Side-chain recognition between a minibinder and Wolbachia guanylate kinase

A phenylalanine presents its ring from a surface helix of guanylate kinase from the Wolbachia of Brugia malayi, the target of a 94-residue helical minibinder. The structures and every shift in binding described here come from computation, not experiment.

Target sequence: MAVENEGVLLVLSSPSGAGKTTILERLLERSTNLVRSVSMTTRKPRPGEINGKDYFFVTKKEFHELCEAGQMLEYARVFENFYGIPKSFIEQNLSSGISVLLSIDWQGAFHLFELMREKVISVFILPPSMEELRLRLQKRNSDSASEIEHRLAEAQKEMSKRDKYDYVVINDDIDKSVEEISSILDKERLKRSGV

Starting binder: MKEYKKFKFDKNKSLAEYIKKYDLSPKDPSDYLAIAFISLLLAAKNDKSRMAIAKVFARVAKRGYKATKGKYREGAKYLLKMAQDYIDEERKKQ

Co-folded model of the target and the binder:
């Protein structure tokens, strides 16, 4: 009997400044069987955000139309804005043995855990310390001291949610973090294939 | 920059076949919208739903073309042509 290995849905969350973007890019570069799913959102893009890279930016009407026409999975509402993913993209890749990487915050992750826990492998990425996170945020030069303190308070709240994730990875060295998450993916794929 | 090929939709083809045929890369962010478009077309229940998806993606592509530069602008242009090809072809069937 040939057992077909399904892909897994890898959910990554982290506070801002923990290195999630770099880790995500490195994971995608080294794996032939991992693709990224980019969320659709109804919020307006911020300066510097690129449609198709950071989010698929759609209007509320367009989001609704896609929900009616396609298999959209709405995973969060933040104030009056919606966040969703094309469920079909995830399902088609997983069934083809290709894993899907989804970078989302804890609110979206918790909702996704409720909707499809069996297929999800969740990883929360921590900075080495709150002081290291502060230093990284300060180097960006674009934020006032009060804005940095606000970001740190938000990061603390996000980090308190890590207990609901399957794995927690402390990102002190990008290469080691990438290797650790890659190993988690490999192990979890084997568990799910019954091998 | 890849050369554009006229988009022809066949619901019996796999996503992998489209990625190969249209020289798309799941690792290139400038191709993500096109891959998402094709994925949604393949999963849609009927032609009415596919037309709705194509019209949304054409609008998204137009906004992306205006808002971006470089490979992301070219990706948006590519997607716009794909979505428009689908719309035009489906209208001929009316």
């Amino acid at each position: 009997m040939a057992v077909e290995n399904e892909g897994v849905l890898l959910v990554l969350s982290s506070p801002s400044g923990a290195g999630k973007t770099t880790i995500l890019e490195r994971l995608l570069e080294r794996s032939t069987n991992l693709v990224r799913s980019v969320s659709m959102t109804t919020r307006k893009p911020r300066p510097g955000e690129i449609n198709g890279k950071d989010y698929f930016f759609v209007t509320k009407k367009e989001f609704h139309e896609l929900c009616e026409a396609g298999q959209m999975l709405e995973y969060a509402r933040v104030f009056e804005n919606f966040y969703g993913i094309p469920k079909s993209f995830i399902e088609q890749n997983l069934s083809s043995g290709i894993s899907v990487l989804l970078s989302i915050d804890w609110q979206g992750a918790f909702h996704l855990f409720e909707l499809m826990r069996e297929k999800v492998i969740s990883v929360f990425i921590l900075p080495p310390s709150m002081e290291e996170l502060r230093l990284r945020l300060q180097k960006r030069n674009s934020d006032s001291a009060s804005e940095i303190e606000h970001r740190l308070a938000e990061a603390q709240k996000e980090m308190s949610k890590r207990d609901k994730y399957d794995y927690v990875v402390i990102n002190d060295d990008i290469d080691k973090s990438v290797e650790e998450i890659s190993s988690i993916l490999d192990k979890e794929r084997l568990k799910r294939s019954g091998v | 920059m890849k050369e554009y090929k006229k988009f022809k939709f066949d619901k019996n083809k796999s996503l992998a076949e489209y990625i190969k045929k249209y020289d798309l890369s799941p690792k290139d962010p400038s191709d993500y919208l096109a891959i998402a478009f094709i994925s949604l077309l393949l999963a849609a229940k009927n032609d009415k739903s596919r037309m709705a998806i194509a019209k949304v993606f054409a609008r998204v592509a137009k906004r992306g073309y205006k808002a971006t530069k470089g490979k992301y602008r070219e990706g948006a242009k590519y997607l716009l042509k794909m979505a428009q090809d689908y719309i035009d072809e489906e209208r001929k069937k009316q």

The binder's second helix lies across that ring, target Phe89, and across target Phe56, while its third helix meets target Glu62 and Glu65. Mutated residues always belong to the binder, and the partners they touch to the target. The starting binder is the first running best.

The first mutant has glutamine in place of Pro26, valine in place of Ile35 and glutamate in place of Ser49, which touch target Val35, Phe89 and Ala69 respectively. Introduced into the binder, these give a predicted affinity that is probably compromised. The shorter valine only grazes Phe89, and binder Lys27 loses its hydrogen bonds to the target backbone; either loss may contribute.

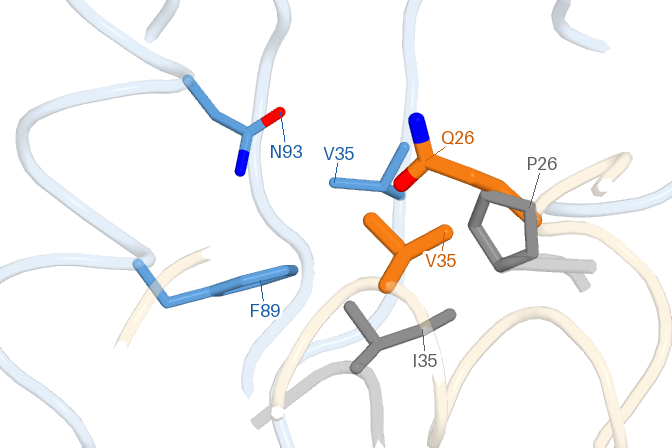
Gln26 and Val35 of the binder near target Val35 and Phe89, with old side chains gray, new ones orange and target residues blue. Throughout, dashed lines are the polar contacts of just the one model drawn; the discussion ignores those that don't recur across predictions.

Isoleucine in place of Pro26, beside target Val35, comes with asparagine in place of Lys27, which bonds to the backbone of Leu28 and Ser31, and lysine in place of Tyr32, which lies against Arg36, Val38 and Phe56. The expected effect on affinity is strongly detrimental. Isoleucine adds Ile98, but the other replacements scarcely reach the target, suggesting that the lost bonds and aromatic packing matter.

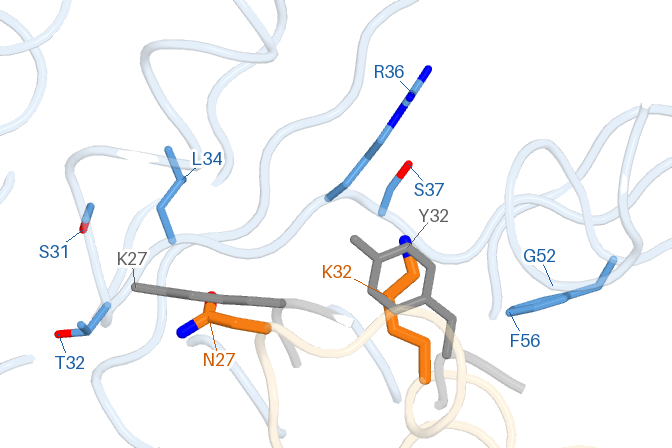
Asparagine at 27 and lysine at 32, near target Ser31, Arg36 and Phe56.

Phenylalanine in place of Ile35 joins isoleucine in place of both Ser39 and Ser49. Ile35 and Ser39 touch target Phe89, with a backbone hydrogen bond from Ser39 to Ser88, and Ser49 touches Ala69. Basically, the set pushes predicted binding steeply downward. No reliable arrangement of the complex emerges, so crowding around Phe89 is only a conjecture.

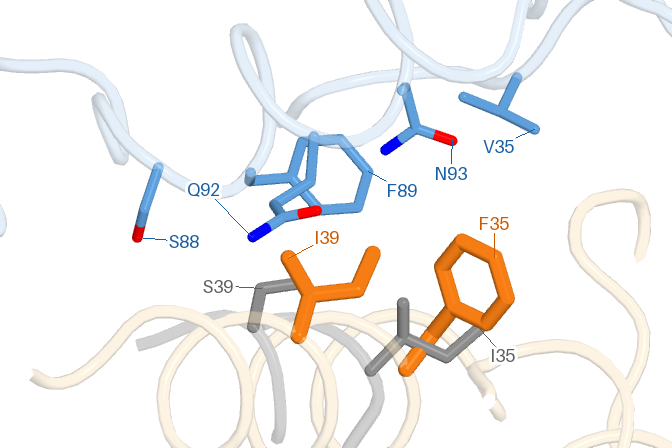
Isoleucine at 39 and phenylalanine at 35, near target Ser88 and Phe89.

Asparagine in place of both Val56 and Arg63 accompanies glutamate in place of Tyr72. The valine rests on target Glu62, Glu65 and Leu66, the arginine pairs with Glu62, and the tyrosine touches Ile50 and Lys53. Against the target, this form is predicted to perform far worse than the running best. Its placement is uncertain, though losing both nonpolar packing and a complementary charge could be responsible.

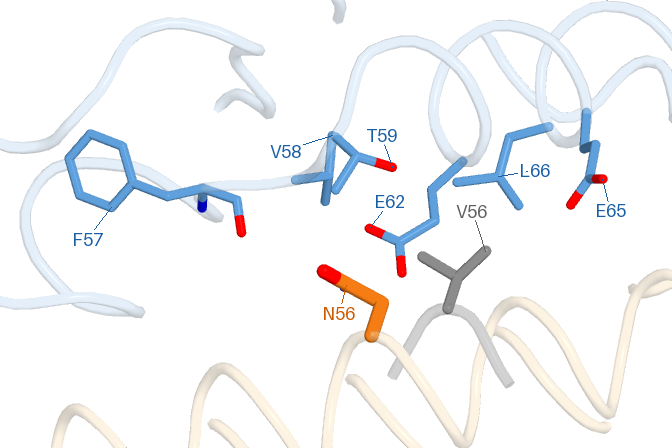
Asparagine at 56, near target Glu62, Glu65 and Leu66.

Histidine stands in place of Ser39, beside target Phe89, valine in place of Ala44, which brushes Ala69, and isoleucine in place of Phe57, which contacts Met40. In their presence, modelled binding appears greatly diminished. The binder finds no dependable position, leaving no contacts to explain the result.

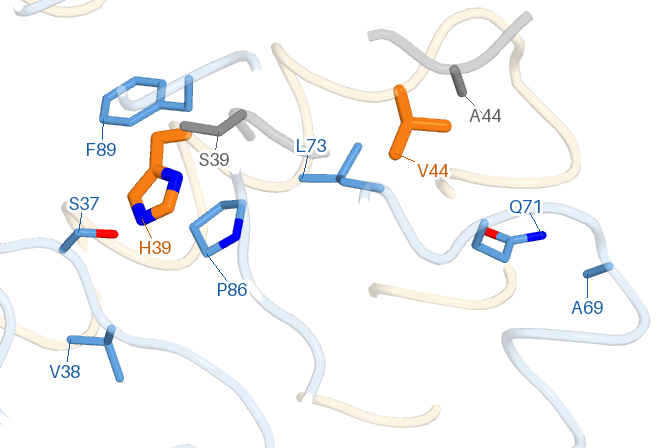
Histidine at 39 and valine at 44, near target Ala69 and Phe89.

Lysine in place of Ala16 and asparagine in place of Asp88 alter residues without lasting partners, while glutamine in place of Tyr72 removes a ring from target Ile50 and Lys53. Together they give a predicted affinity that is conserved. Glutamine keeps Ile50 and lysine reaches Ser96, so the ring seems dispensable here.

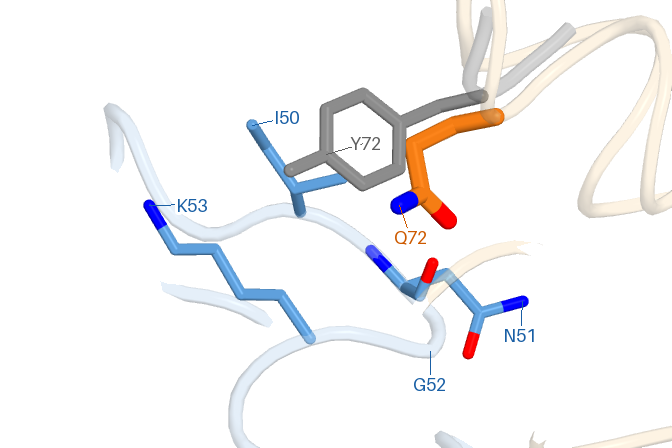
Glutamine at 72, near target Ile50 and Lys53.

Asparagine in place of Asp88 recurs, now with aspartate in place of Leu40, which touches target Pro86, and arginine in place of Tyr72, beside Ile50 and Lys53. The computed effect on affinity is severely detrimental. No trustworthy pose results; burying a carboxylate at position 40 is one plausible cause.

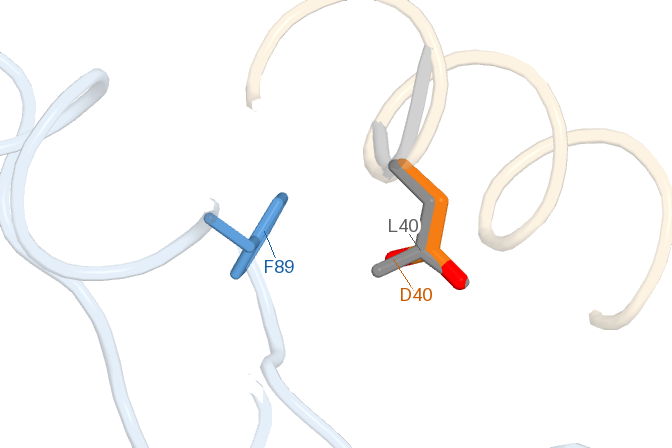
Aspartate at 40 with target Phe89, the old binder laid onto the new pose.

Isoleucine in place of Pro26, in the loop against target Val35, returns with glycine in place of Ala43, against Ser88, and glutamate in place of Gly64, just within reach of Asn51. The combination pushes predicted binding sharply upward and becomes the running best. Isoleucine spreads over Asn33, Val35 and Ile98, glutamate hydrogen-bonds to Asn51, and glycine makes little contact. The added packing and polar bond may both help, but neither is tested alone.

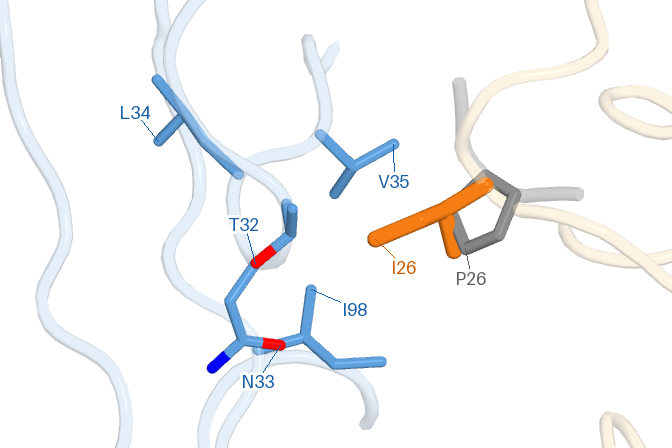
Isoleucine at 26, near target Asn33, Val35 and Ile98.

Glutamate in place of Lys21 reverses a first-helix charge that has no regular target partner. This form is expected to perform on a par with the running best. The glutamate also stays clear of the target, which probably explains the indifference.

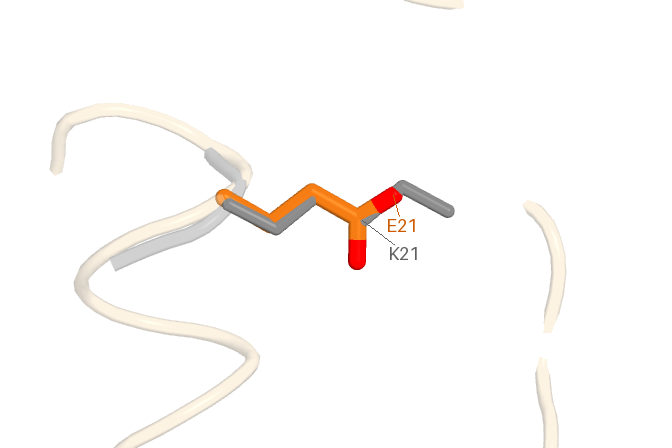
Glutamate at 21, with no target residue close enough to draw.

Threonine in place of Ala16, which skims target Ser96, joins tyrosine in place of Ile53, against Gln71, and lysine in place of Arg59, which forms salt bridges with Glu62 and Glu65. With these present, computed binding appears much diminished. Tyrosine gains hydrogen bonds to Ala69 and Gln71, but lysine abandons the glutamates and sits near target Lys61. Trading attraction for repulsion may outweigh the new bonds.

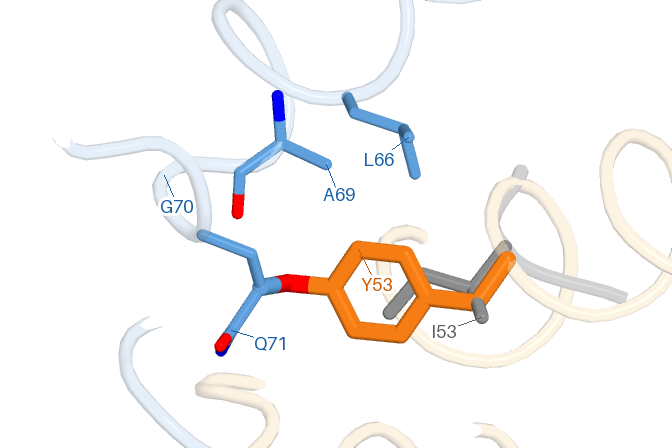
Tyrosine at 53, near target Leu66, Ala69 and Gln71.

Lysine in place of Leu40 changes a second-helix residue now nestled against target Gln71, Ser88 and Phe89. Introduced alone, it gives a predicted affinity that is badly compromised. Lysine touches Phe56 and Gln71 but leaves Ser88 and Phe89. This partly nonpolar site probably compensates a charge poorly for the water it sheds.

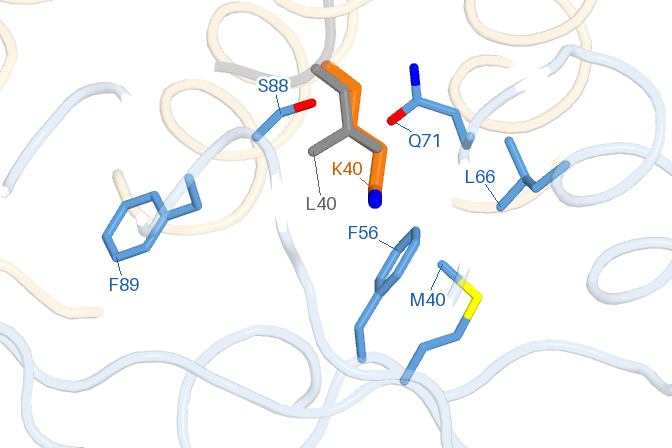
Lysine at 40, near target Phe56, Gln71 and Phe89.

Histidine in place of that same Leu40 comes with aspartate in place of Ile26, on target Asn33, Val35 and Ile98, and tryptophan in place of Tyr72, on Ile50. No appreciable effect on affinity is expected. Histidine keeps the leucine's partners, adds Pro86 and hydrogen-bonds to Gln71, perhaps fitting because it can remain neutral. Aspartate retains only Val35 while tryptophan adds Lys53, so gains and losses may cancel.

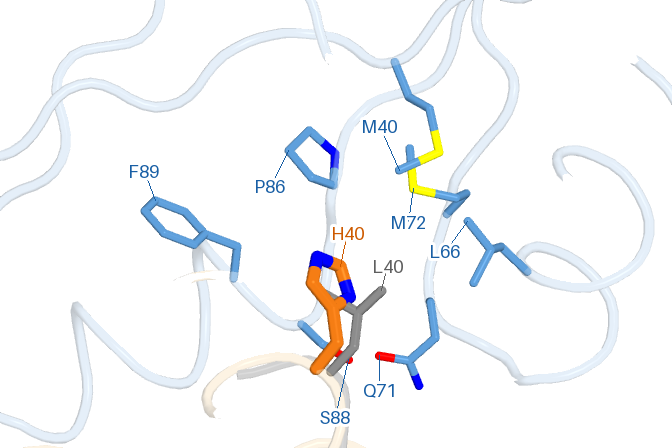
Histidine at 40, near target Gln71, Pro86 and Phe89.

Asparagine in place of Leu15 accompanies lysine in place of both Leu42 and Arg63. The leucines lean on target Gln92, Leu15 also on Asn93, and the arginine pairs with Glu62. In this mutant, modelled binding appears unaffected. Gln92 stays covered and asparagine bonds to Asn93, suggesting that this edge accepts polar groups. The salt bridge from position 63 disappears without evident net cost.

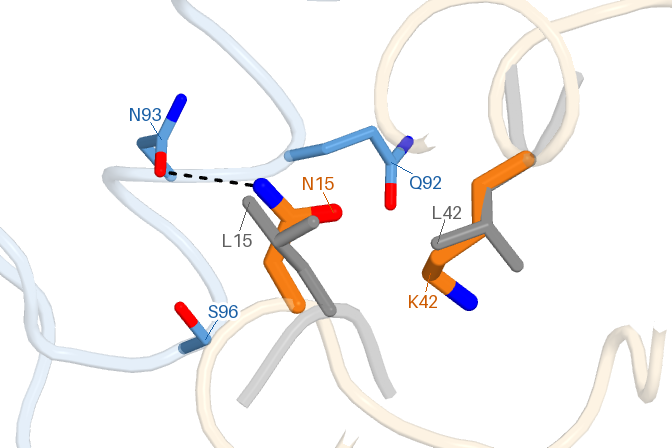
Asparagine at 15 and lysine at 42, near target Gln92 and Asn93.

Isoleucine in place of Ser39, against target Phe89, now appears by itself. It gives a predicted affinity that is compromised. The branched side chain touches Ser88, Phe89 and Gln92, yet binder Ile26 slips off Asn33 and Val35. Extra bulk here may lever the binder out of position.

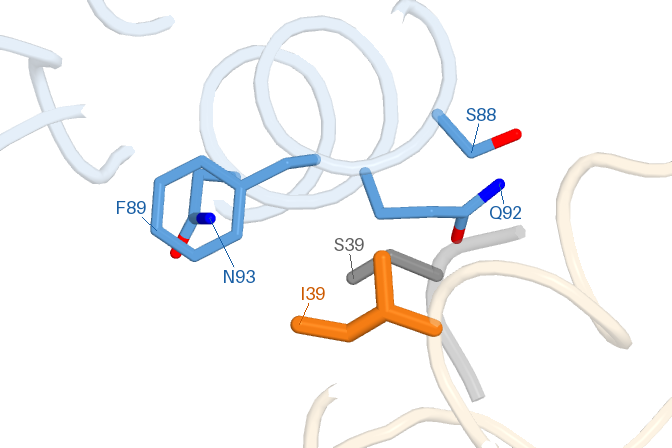
Isoleucine at 39, near target Ser88, Phe89 and Gln92.

Histidine in place of Leu15, on target Gln92 and Asn93, joins glutamine in place of Leu40, on Gln71, Ser88 and Phe89, and tyrosine in place of the lightly engaged Gly43. The predicted effect on affinity is detrimental. Histidine bonds to Ser96 and tyrosine to Lys87, but binder positions 36, 39 and 40 all lose Phe89, a loss that the new bonds apparently cannot repay.

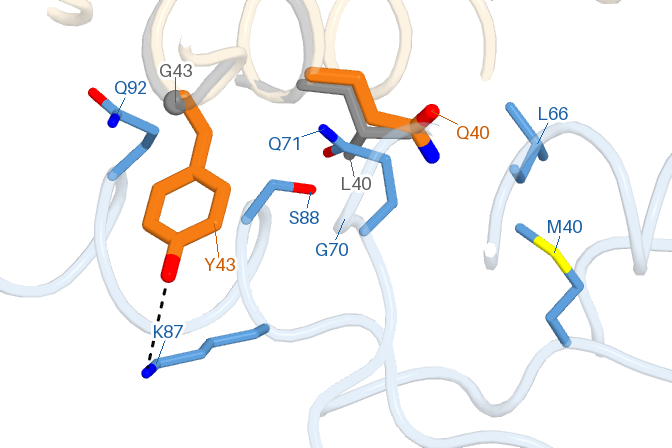
Glutamine at 40 and tyrosine at 43, near target Gln71, Lys87 and Ser88.

Arginine stands in place of Ala16, near target Ser96, glutamate in place of Pro29, against Lys53, and methionine in place of Ala36, against Phe89. Basically, these nudge predicted binding slightly upward, making a new running best. Arginine hydrogen-bonds with Ser96, glutamate forms a salt bridge with Lys53, and methionine spans Phe56, Pro86 and Phe89. Each suits its partners chemically, and any could supply the gain.

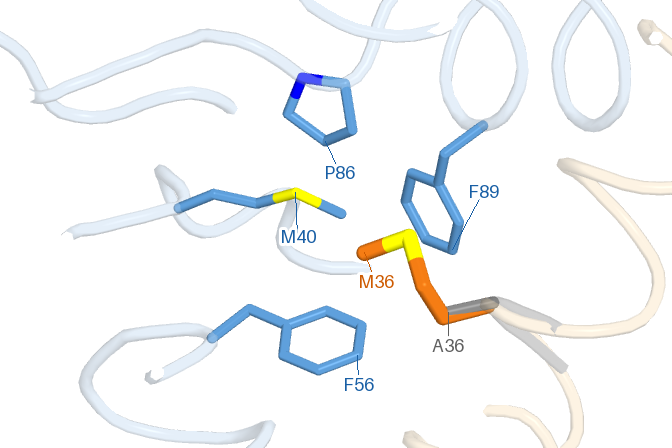
Methionine at 36, near target Phe56, Pro86 and Phe89.

Alanine in place of Arg16, proline in place of Ile26 and glutamine in place of Met36 revisit the contacts with target Ser96, the Val35 patch and the phenylalanines. This form is predicted to match the running best. Alanine and proline touch less, but glutamine still reaches both rings, and binder Glu29 gains a salt bridge with target Arg36, possibly in compensation.

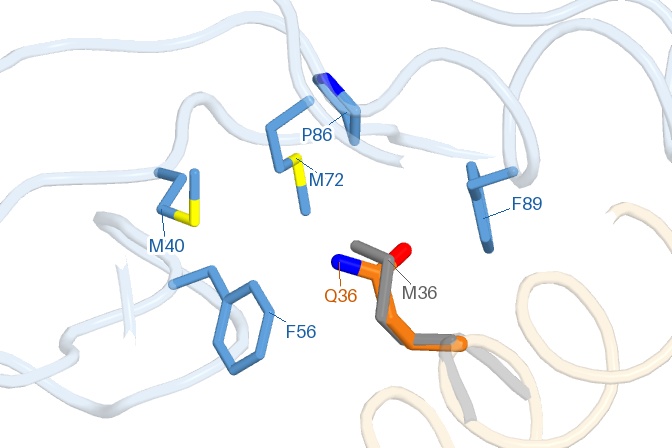
Glutamine at 36, near target Phe56 and Phe89.

Alanine in place of Gly43, which grazes target Ser88, comes with isoleucine in place of both Val56, on Glu62, Glu65 and Leu66, and Leu79, away from the interface. In their presence, computed binding appears unaffected. Alanine settles on Ser88, Ile56 keeps the valine's partners and Ile79 remains unengaged, as befits such conservative mutations.

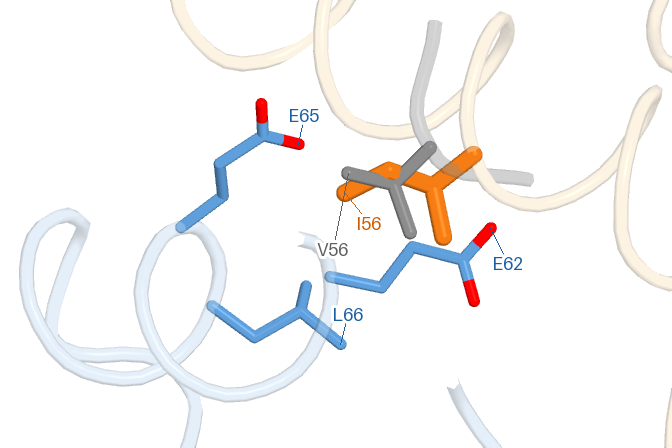
Isoleucine at 56, near target Glu62, Glu65 and Leu66.

Histidine in place of Tyr72 changes the fourth-helix ring that touches target Ile50. Against the target, this form is predicted to perform slightly better than the running best, and it is kept. Histidine has the same partner, so local contacts do not explain the gain. A small shift may contribute, since binder Tyr32 now bonds to the backbone of Val38 and reaches Phe89.

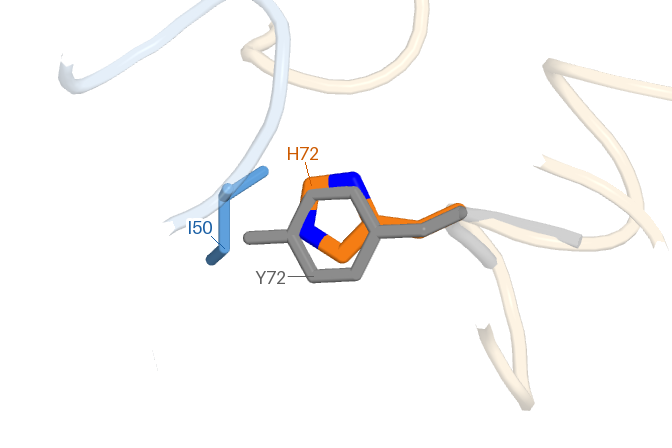
Histidine at 72, beside target Ile50.

This mutant is the overall best, with predicted binding far better than the start. It carries Arg16, Ile26, Glu29, Met36, Gly43, Glu64 and His72.

Final binder: MKEYKKFKFDKNKSLREYIKKYDLSIKDESDYLAIMFISLLLGAKNDKSRMAIAKVFARVAKREYKATKGKHREGAKYLLKMAQDYIDEERKKQ

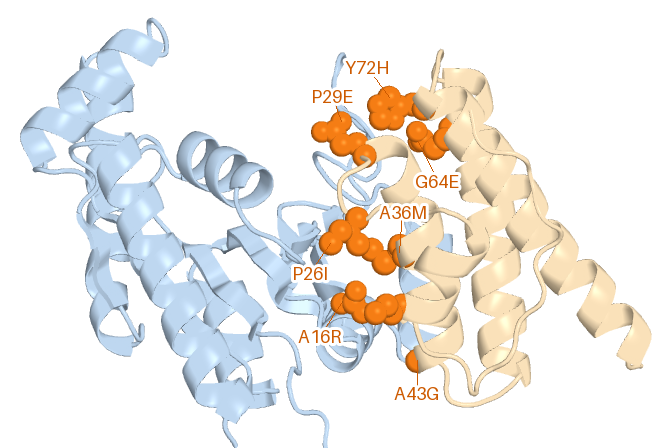
The whole final complex, target pale blue and binder pale orange, with side chains that differ from the start as orange spheres.

The predictions favor a second helix fitted closely over target Phe56 and Phe89, with tyrosine at binder position 32, an uncharged side chain such as methionine at 36, a small serine at 39, and leucine or perhaps histidine at 40. On the third helix they favor valine or isoleucine at 56 and arginine at 59, facing target Glu62 and Glu65. Isoleucine at 26, glycine at 43 and glutamate at 64 bring the largest gain as a group, although the first two each revert in mixed mutants without clear cost. At the rim, glutamate at 29 complements target Lys53, and histidine at 72 has a slight edge over tyrosine.

The predictions most directly disfavor lysine at 40, and probably any charge there, along with branched bulk at 39. Combined mutations also warn against stripping away Lys27 and Tyr32, replacing Arg59 with lysine, or gaining peripheral hydrogen bonds while uncovering target Phe89.